# Side-chain requirements of a minibinder against an HxlR-type protein

## The starting design and its site

The starting design is a 63-residue minibinder that lays two helices against a largely helical surface of its target, an HTH hxlR-type domain-containing protein from Bacteroidota.

Target sequence: MTAIKETSTIQENKAYALAQCPVTYVMNRIGSYWKPIILYNLSHGDMRYSELKRAIPAVTEKVLIQHLKQLETDQLIIRDAKPVVPPFVTYRLSAAGHGLIPVIEAMANWAKEAAAGQYDVGKDVTD

Starting design: MKMTKKQKIGQANRLSKEMAKATEAVQKAMPKATPRQQKILLDFYMDLVEANIAEVARVLFSN

This is the structural model for those sequences.
Amino acid sequence: MTAIKETSTIQENKAYALAQCPVTYVMNRIGSYWKPIILYNLSHGDMRYSELKRAIPAVTEKVLIQHLKQLETDQLIIRDAKPVVPPFVTYRLSAAGHGLIPVIEAMANWAKEAAAGQYDVGKDVTD
Amino acid sequence: MKMTKKQKIGQANRLSKEMAKATEAVQKAMPKATPRQQKILLDFYMDLVEANIAEVARVLFSN
Repeated sequence: MTAIKETSTIQENKAYALAQCPVTYVMNRIGSYWKPIILYNLSHGDMRYSELKRAIPAVTEKVLIQHLKQLETDQLIIRDAKPVVPPFVTYRLSAAGHGLIPVIEAMANWAKEAAAGQYDVGKDVTD
Repeated sequence: MKMTKKQKIGQANRLSKEMAKATEAVQKAMPKATPRQQKILLDFYMDLVEANIAEVARVLFSN
């Protein structure tokens, strides 16, 4: 662990952030897109926009909106605008989006193993 | 806390096993995907492959 600590960032030194969302932390480092993170969050159930933003605090609203639009265009998520007052929107996985979850889970499992190598104590506890 | 040589090899092996699981999942998903979805899937996969190569090297050879 000591050699790795010489290259650590503020995020790597904050054990609380890793404990809260270690999958998100490592996925941000291995991917150039927010798409797998959004899909992974939606695998746990339908979400409002505000719930997605809270679940992914590192993404800006501009970037999140843009990626949600791209995922909808690619038919991986479905946007459901409720015709109520005040109006609200939920997002959910399409059938094709659900079909990708095993791929996203494999990526997440890889990410958990990569994160565990940085924090030996956390590895024994978090799996 | 430094990992031993044996522990480093063990983690590199576990990363490689998780990578193999990811490869298998991609292979299963690819035939069911549209061409646009296939591109997204390949982008996810290639990013993971690159990260795995870098992480395995870092685990084995950083001291």

Helix 1 of the binder follows the target helix that bears Val103, Trp110 and Glu113. Helix 2 runs back alongside it, from target Asp74 and Leu76, past Pro36 and Met107, to Trp110 and Ala114.

All structures and binding changes described here come from computation, and none is measured in the laboratory. Each candidate adds one mutation to the best design so far and is compared with that design.

## The surroundings of target Trp110 and the binder's N-terminus

The first candidate, Q11H, replaces a helix 1 glutamine that hydrogen-bonds to the backbone of target Glu113. The predicted outcome is no real change in binding, and the mutation is not kept. Histidine also bonds to Glu113 and rests against it and Gly117. Elsewhere, binder Arg36 and Ala51 lose contacts with target Thr73 and Ile30, perhaps offsetting any gain.

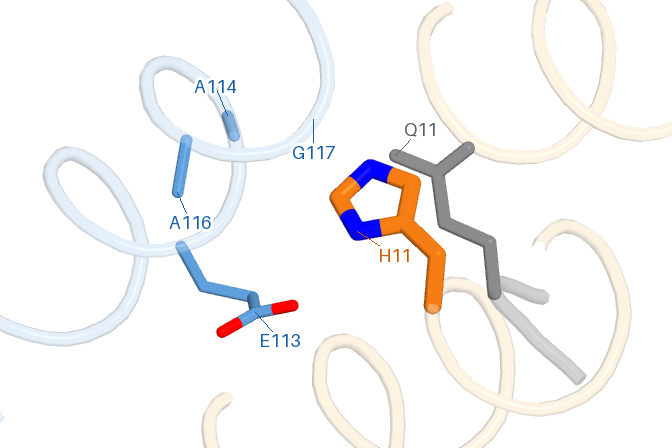
Q11H beside Glu113, Ala114 and Gly117, with the old side chain gray, the new one orange and target residues blue. Each close-up shows one of several predicted models, with close polar atoms joined by dashes; a bond that most other predictions lack is treated as absent in the text.

On helix 2, N52V alters an asparagine that both hydrogen-bonds to target Trp110 and lies against it. Due to this mutation, the modelled interaction is severely undermined, so Asn52 stays. The variant cannot be placed reliably on the target. Valine, short and branched close to the backbone, may be unable to cover the indole ring.

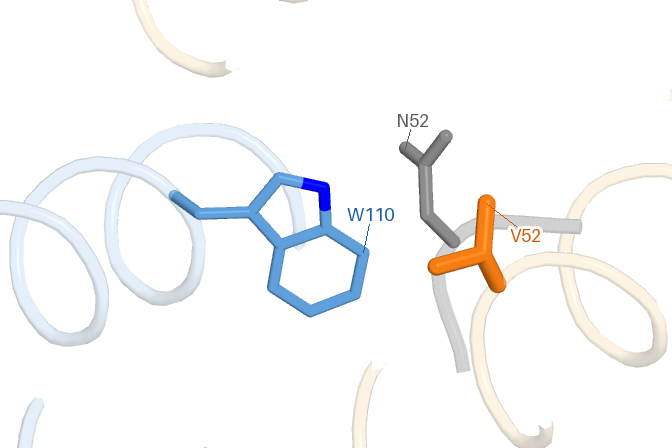
N52V beside target Trp110, laid onto the starting pose.

L15V shortens a helix 1 leucine seated among target Trp110, Glu113 and Ala114. With L15V applied, predicted binding is greatly reduced, and leucine is retained. No dependable complex emerges, plausibly because valine lacks the reach to span these residues.

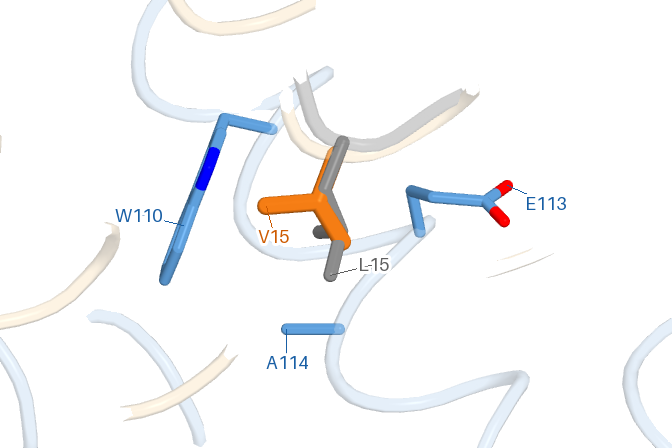
L15V superimposed on the starting pose, with target Trp110, Glu113 and Ala114.

K2I changes a lysine in the binder's N-terminal loop that has no persistent contact with the target. The computed outcome is a large loss of binding, and the mutation is dropped. The binder's placement becomes uncertain, a result the contacts do not explain.

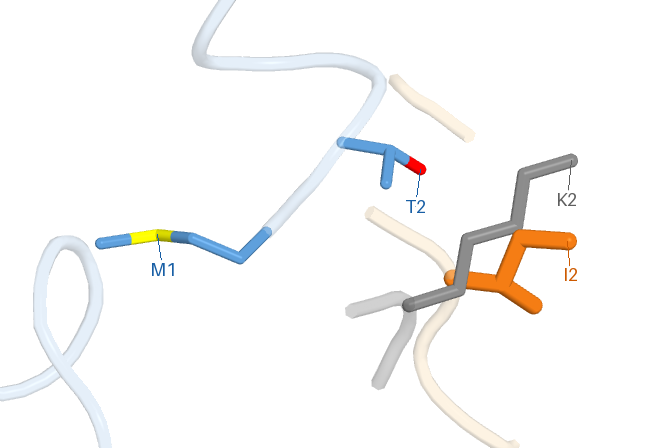
K2I laid onto the starting pose, near target Met1 and Thr2.

Binder Arg14, on helix 1, leans on target Glu113 and forms a salt bridge with it; R14D reverses its charge. The interaction is predicted to be badly undermined, so arginine remains. Although the variant has no trustworthy pose, aspartate would presumably replace an attractive ion pair with repulsion between two carboxylates.

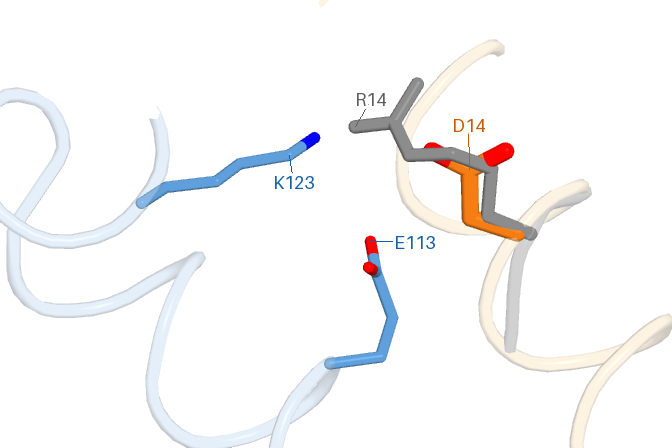
R14D overlaid on the starting pose, with target Glu113 and Lys123.

N52F puts an aromatic ring in place of the binder asparagine that bonds to target Trp110. With N52F applied, binding is expected to be maintained, and the starting design stands. Phenylalanine lies against Trp110 without a hydrogen bond, while binder Met1 gains contact with target Val121 and binder Arg36 loses its bond to Thr73. Set beside N52V, this suggests that the bond to Trp110 is dispensable if the replacement supplies enough packing.

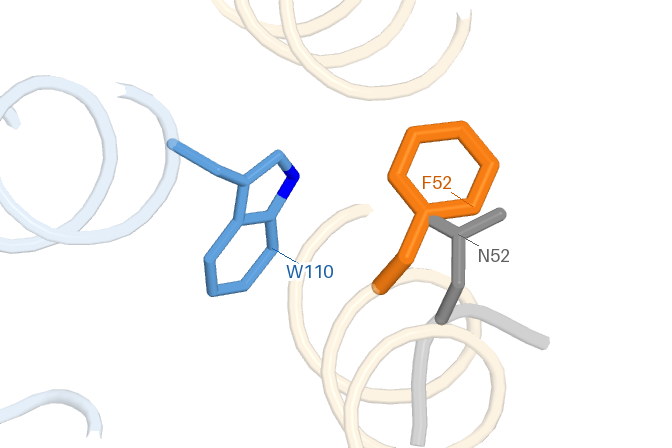
N52F next to target Trp110.

## The central pocket and the adjoining target helix

Binder Phe44 projects from helix 2 into a pocket formed by target Lys35, Pro36, Leu39, Ile104 and Met107. The predicted outcome of F44K is a severe loss of binding, and the candidate is set aside. No convincing arrangement of the two chains is found. Burying a charge in a mostly nonpolar pocket, near another lysine, is probably costly, as is losing the ring's fit.

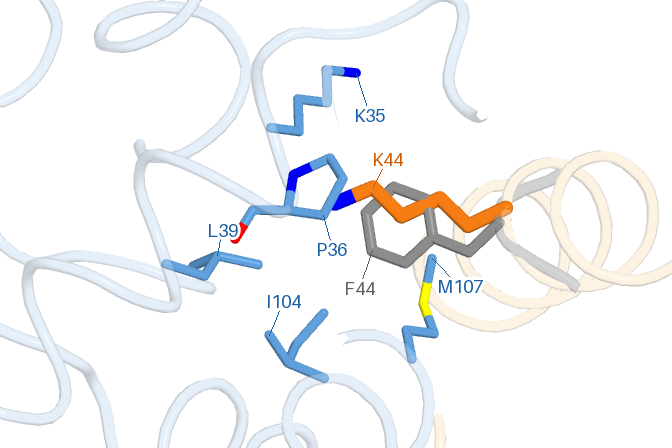
F44K laid onto the starting pose, among target Lys35, Pro36, Leu39, Ile104 and Met107.

F44W offers the same pocket a larger aromatic side chain in place of phenylalanine. Due to F44W, the computed interaction is sharply weakened, and Phe44 is kept. The pose is again unresolved. The indole may be too bulky, which would mean that the pocket selects for size and shape as well as nonpolar character.

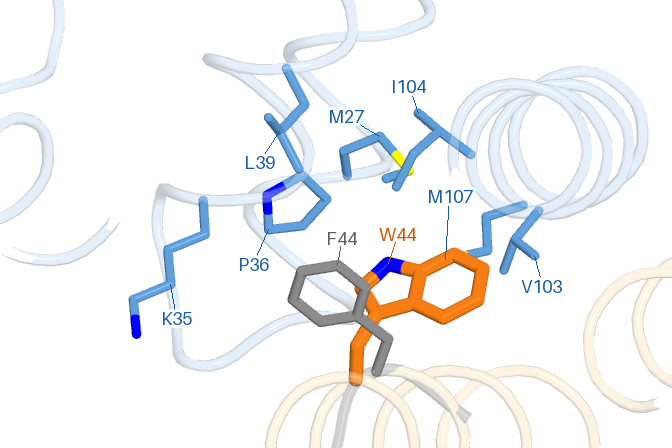
F44W overlaid on the starting pose, with target residues including Pro36, Leu39, Ile104 and Met107.

E18I replaces a helix 1 glutamate that lies along target Asn109 and Trp110. With this mutation, modelled binding is much reduced, so glutamate stays. There is no reliable complex to inspect, but a flexible side chain with a polar tip may suit this partly polar spot better than branched isoleucine.

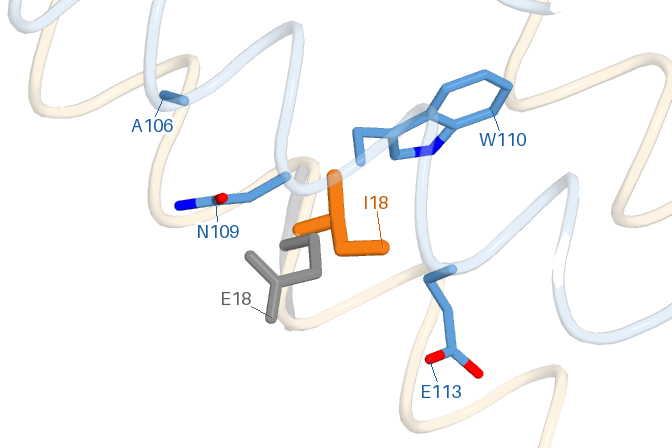
E18I superimposed on the starting pose, near target Ala106, Asn109, Trp110 and Glu113.

One turn further along helix 1, A22V enlarges an alanine that only grazes target Ala106. The outcome is a large gain in predicted binding, and this candidate becomes the best design so far. Val22 sits against both Ala106 and Met107 of the target, although binder Arg36 loses its bond to Thr73. The two added methyl groups likely fill a gap in the hydrophobic interface.

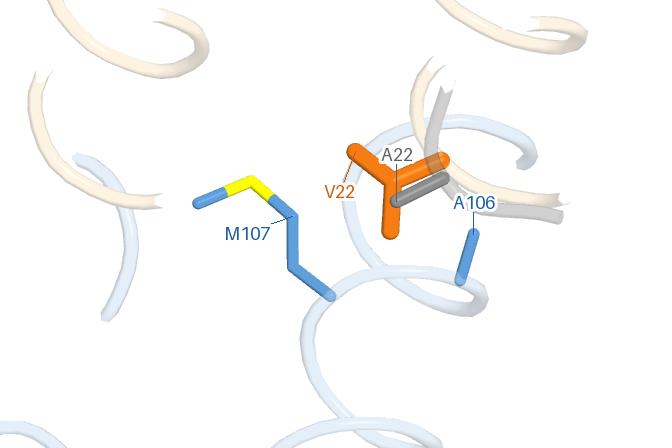
A22V facing target Ala106 and Met107.

## The ends of the interface

With Val22 in place, Q11K changes the binder glutamine that touches target Glu113 and bonds to its backbone. The modelled interaction is essentially undisturbed, and the mutation is not adopted. Lysine instead bonds to the backbone of target Ala114 and Ala116 and rests on Ala114. As with histidine, one set of polar contacts seems about as useful as another.

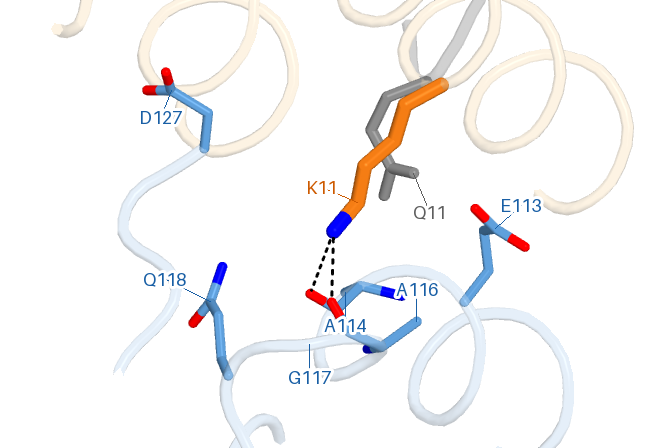
Q11K with nearby target residues, including Glu113, Ala114 and Ala116.

At the opposite end, I40T replaces a helix 2 isoleucine lying against target Asp74 and Leu76. With I40T applied, binding is predicted to be enhanced, and the mutation joins A22V in the best design so far. Thr40 gives up that packing and hydrogen-bonds to Asp74. A hydroxyl is probably a better neighbour for the carboxylate than a purely hydrocarbon side chain.

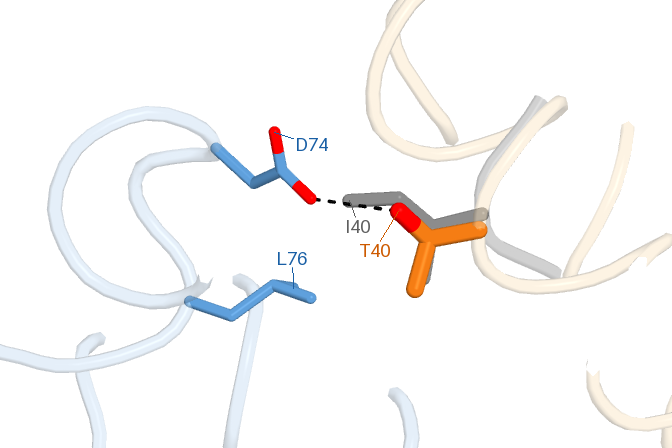
I40T beside target Asp74 and Leu76.

## The flanks of the interface

K21F substitutes a ring for a helix 1 lysine in only glancing contact with target Ala106. The computed outcome is a large loss of binding, so Lys21 is retained. The variant has no well-defined position on the target, and so slight an original contact does not account for the effect.

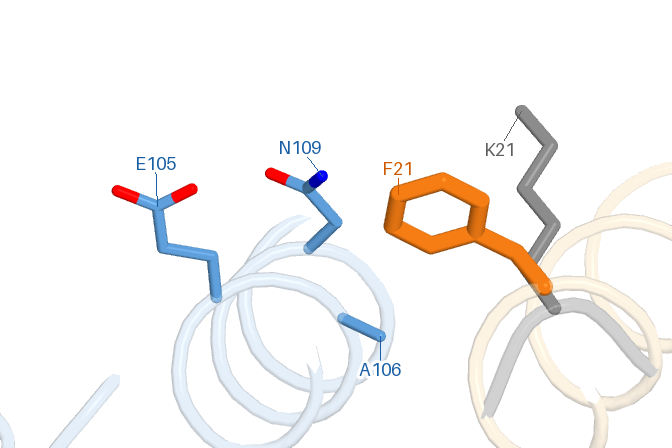
K21F laid onto the earlier design's pose, near target Glu105, Ala106 and Asn109.

D47I alters a helix 2 aspartate that meets target Tyr33 through packing and a backbone hydrogen bond. The predicted interaction is largely undisturbed by the exchange, and aspartate stays. Isoleucine lacks the bond but touches target Ile30 as well as Tyr33, while binder Gln11 no longer rests on Glu113. The added nonpolar contact may roughly balance these losses.

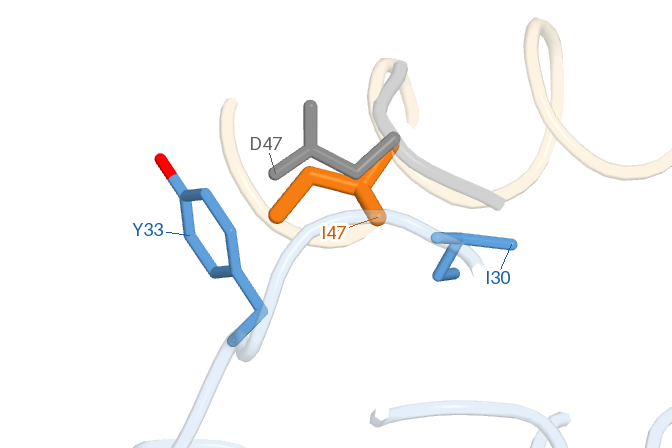
D47I alongside target Ile30 and Tyr33.

A33L enlarges an alanine in the loop between the binder's helices, where it has no lasting target contact. With A33L applied, computed binding is maintained, and the mutation is not carried forward. Leucine reaches target Leu100, binder Gln37 bonds to the backbone of Gln75, and binder Thr40 meets Leu76. These additions may be too peripheral to matter.

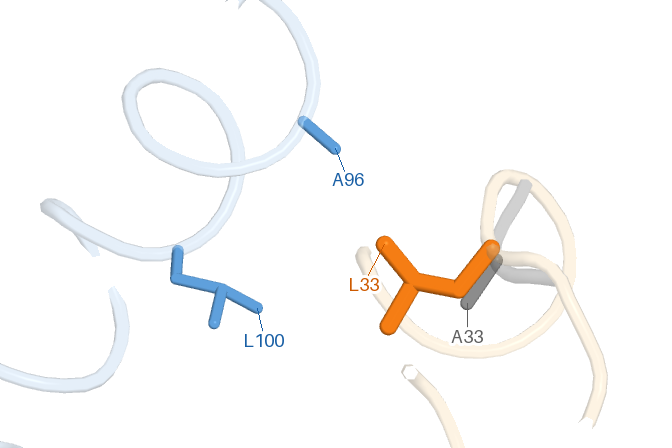
A33L near target Ala96 and Leu100.

G10E adds a charged side chain at a helix 1 glycine that does not consistently touch the target. The outcome is no real change in modelled binding, and glycine remains. Glutamate likewise finds no steady partner, which probably explains the indifference, though binder Gln11 loses its packing against target Glu113.

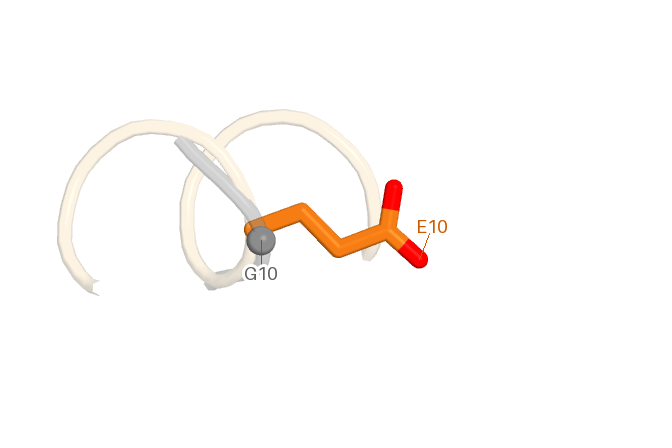
G10E on the binder, with no target residue close enough to be drawn.

D47W places an indole where the binder's aspartate contacts target Tyr33. The interaction is expected to be about as strong as before, so the best design so far is unchanged. Tryptophan spreads over target Met27, Gly31 and Tyr33, and binder Thr40 touches Leu76, but binder Gln11 loses a hydrogen bond and packing with Glu113. Position 47 appears open enough to accept very different side chains without rewarding bulk.

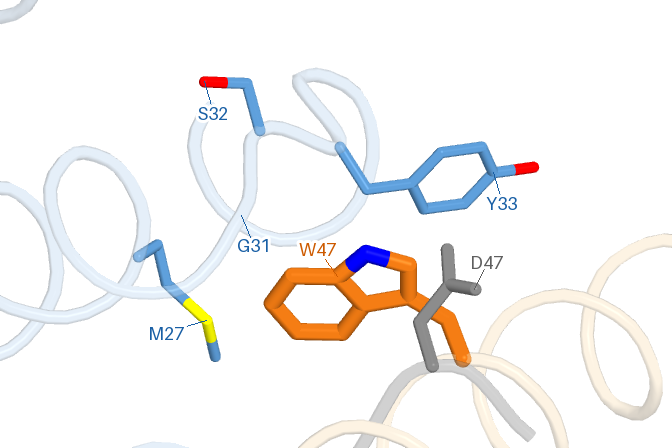
D47W with target Met27, Gly31, Ser32 and Tyr33.

## The interface as a whole

The best design overall carries A22V and I40T. It is predicted to bind far better than the starting design, and its interface is modelled with confidence.

Final design: MKMTKKQKIGQANRLSKEMAKVTEAVQKAMPKATPRQQKTLLDFYMDLVEANIAEVARVLFSN

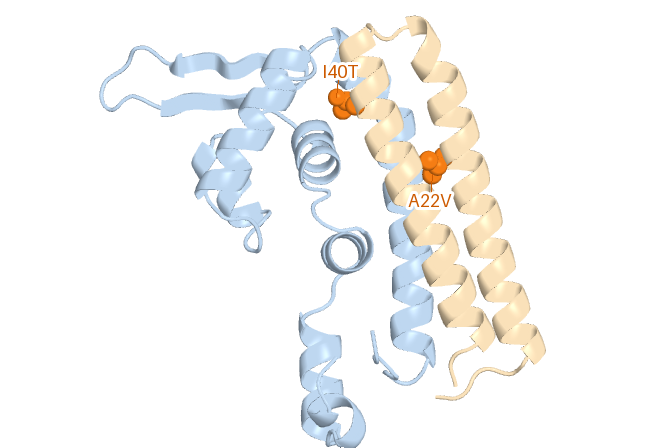
The final complex, with the target pale blue, the binder pale orange and the side chains that differ from the start as orange spheres.

The predictions favor a closely fitted hydrophobic centre on the binder: phenylalanine at 44 for the pocket around target Leu39 and Ile104, leucine at 15 against Trp110, and valine at 22 against Ala106 and Met107. Around this centre they favor polar partners for the target's acidic residues, with binder Arg14 opposite Glu113 and binder Thr40 opposite Asp74. Beside target Trp110, binder position 18 prefers glutamate to isoleucine, and position 52 accepts asparagine or phenylalanine.

Binder positions 10, 11, 33 and 47 tolerate the replacements tried, but added contacts there bring no clear predicted gain. The changes to avoid are a charge or a larger ring at 44, an acid at 14, and β-branched side chains at 15, 18 and 52, all neighbours of target Trp110. The predictions also favor keeping binder Lys2 and Lys21 over the hydrophobic replacements tried, even though neither lysine makes much contact with the target.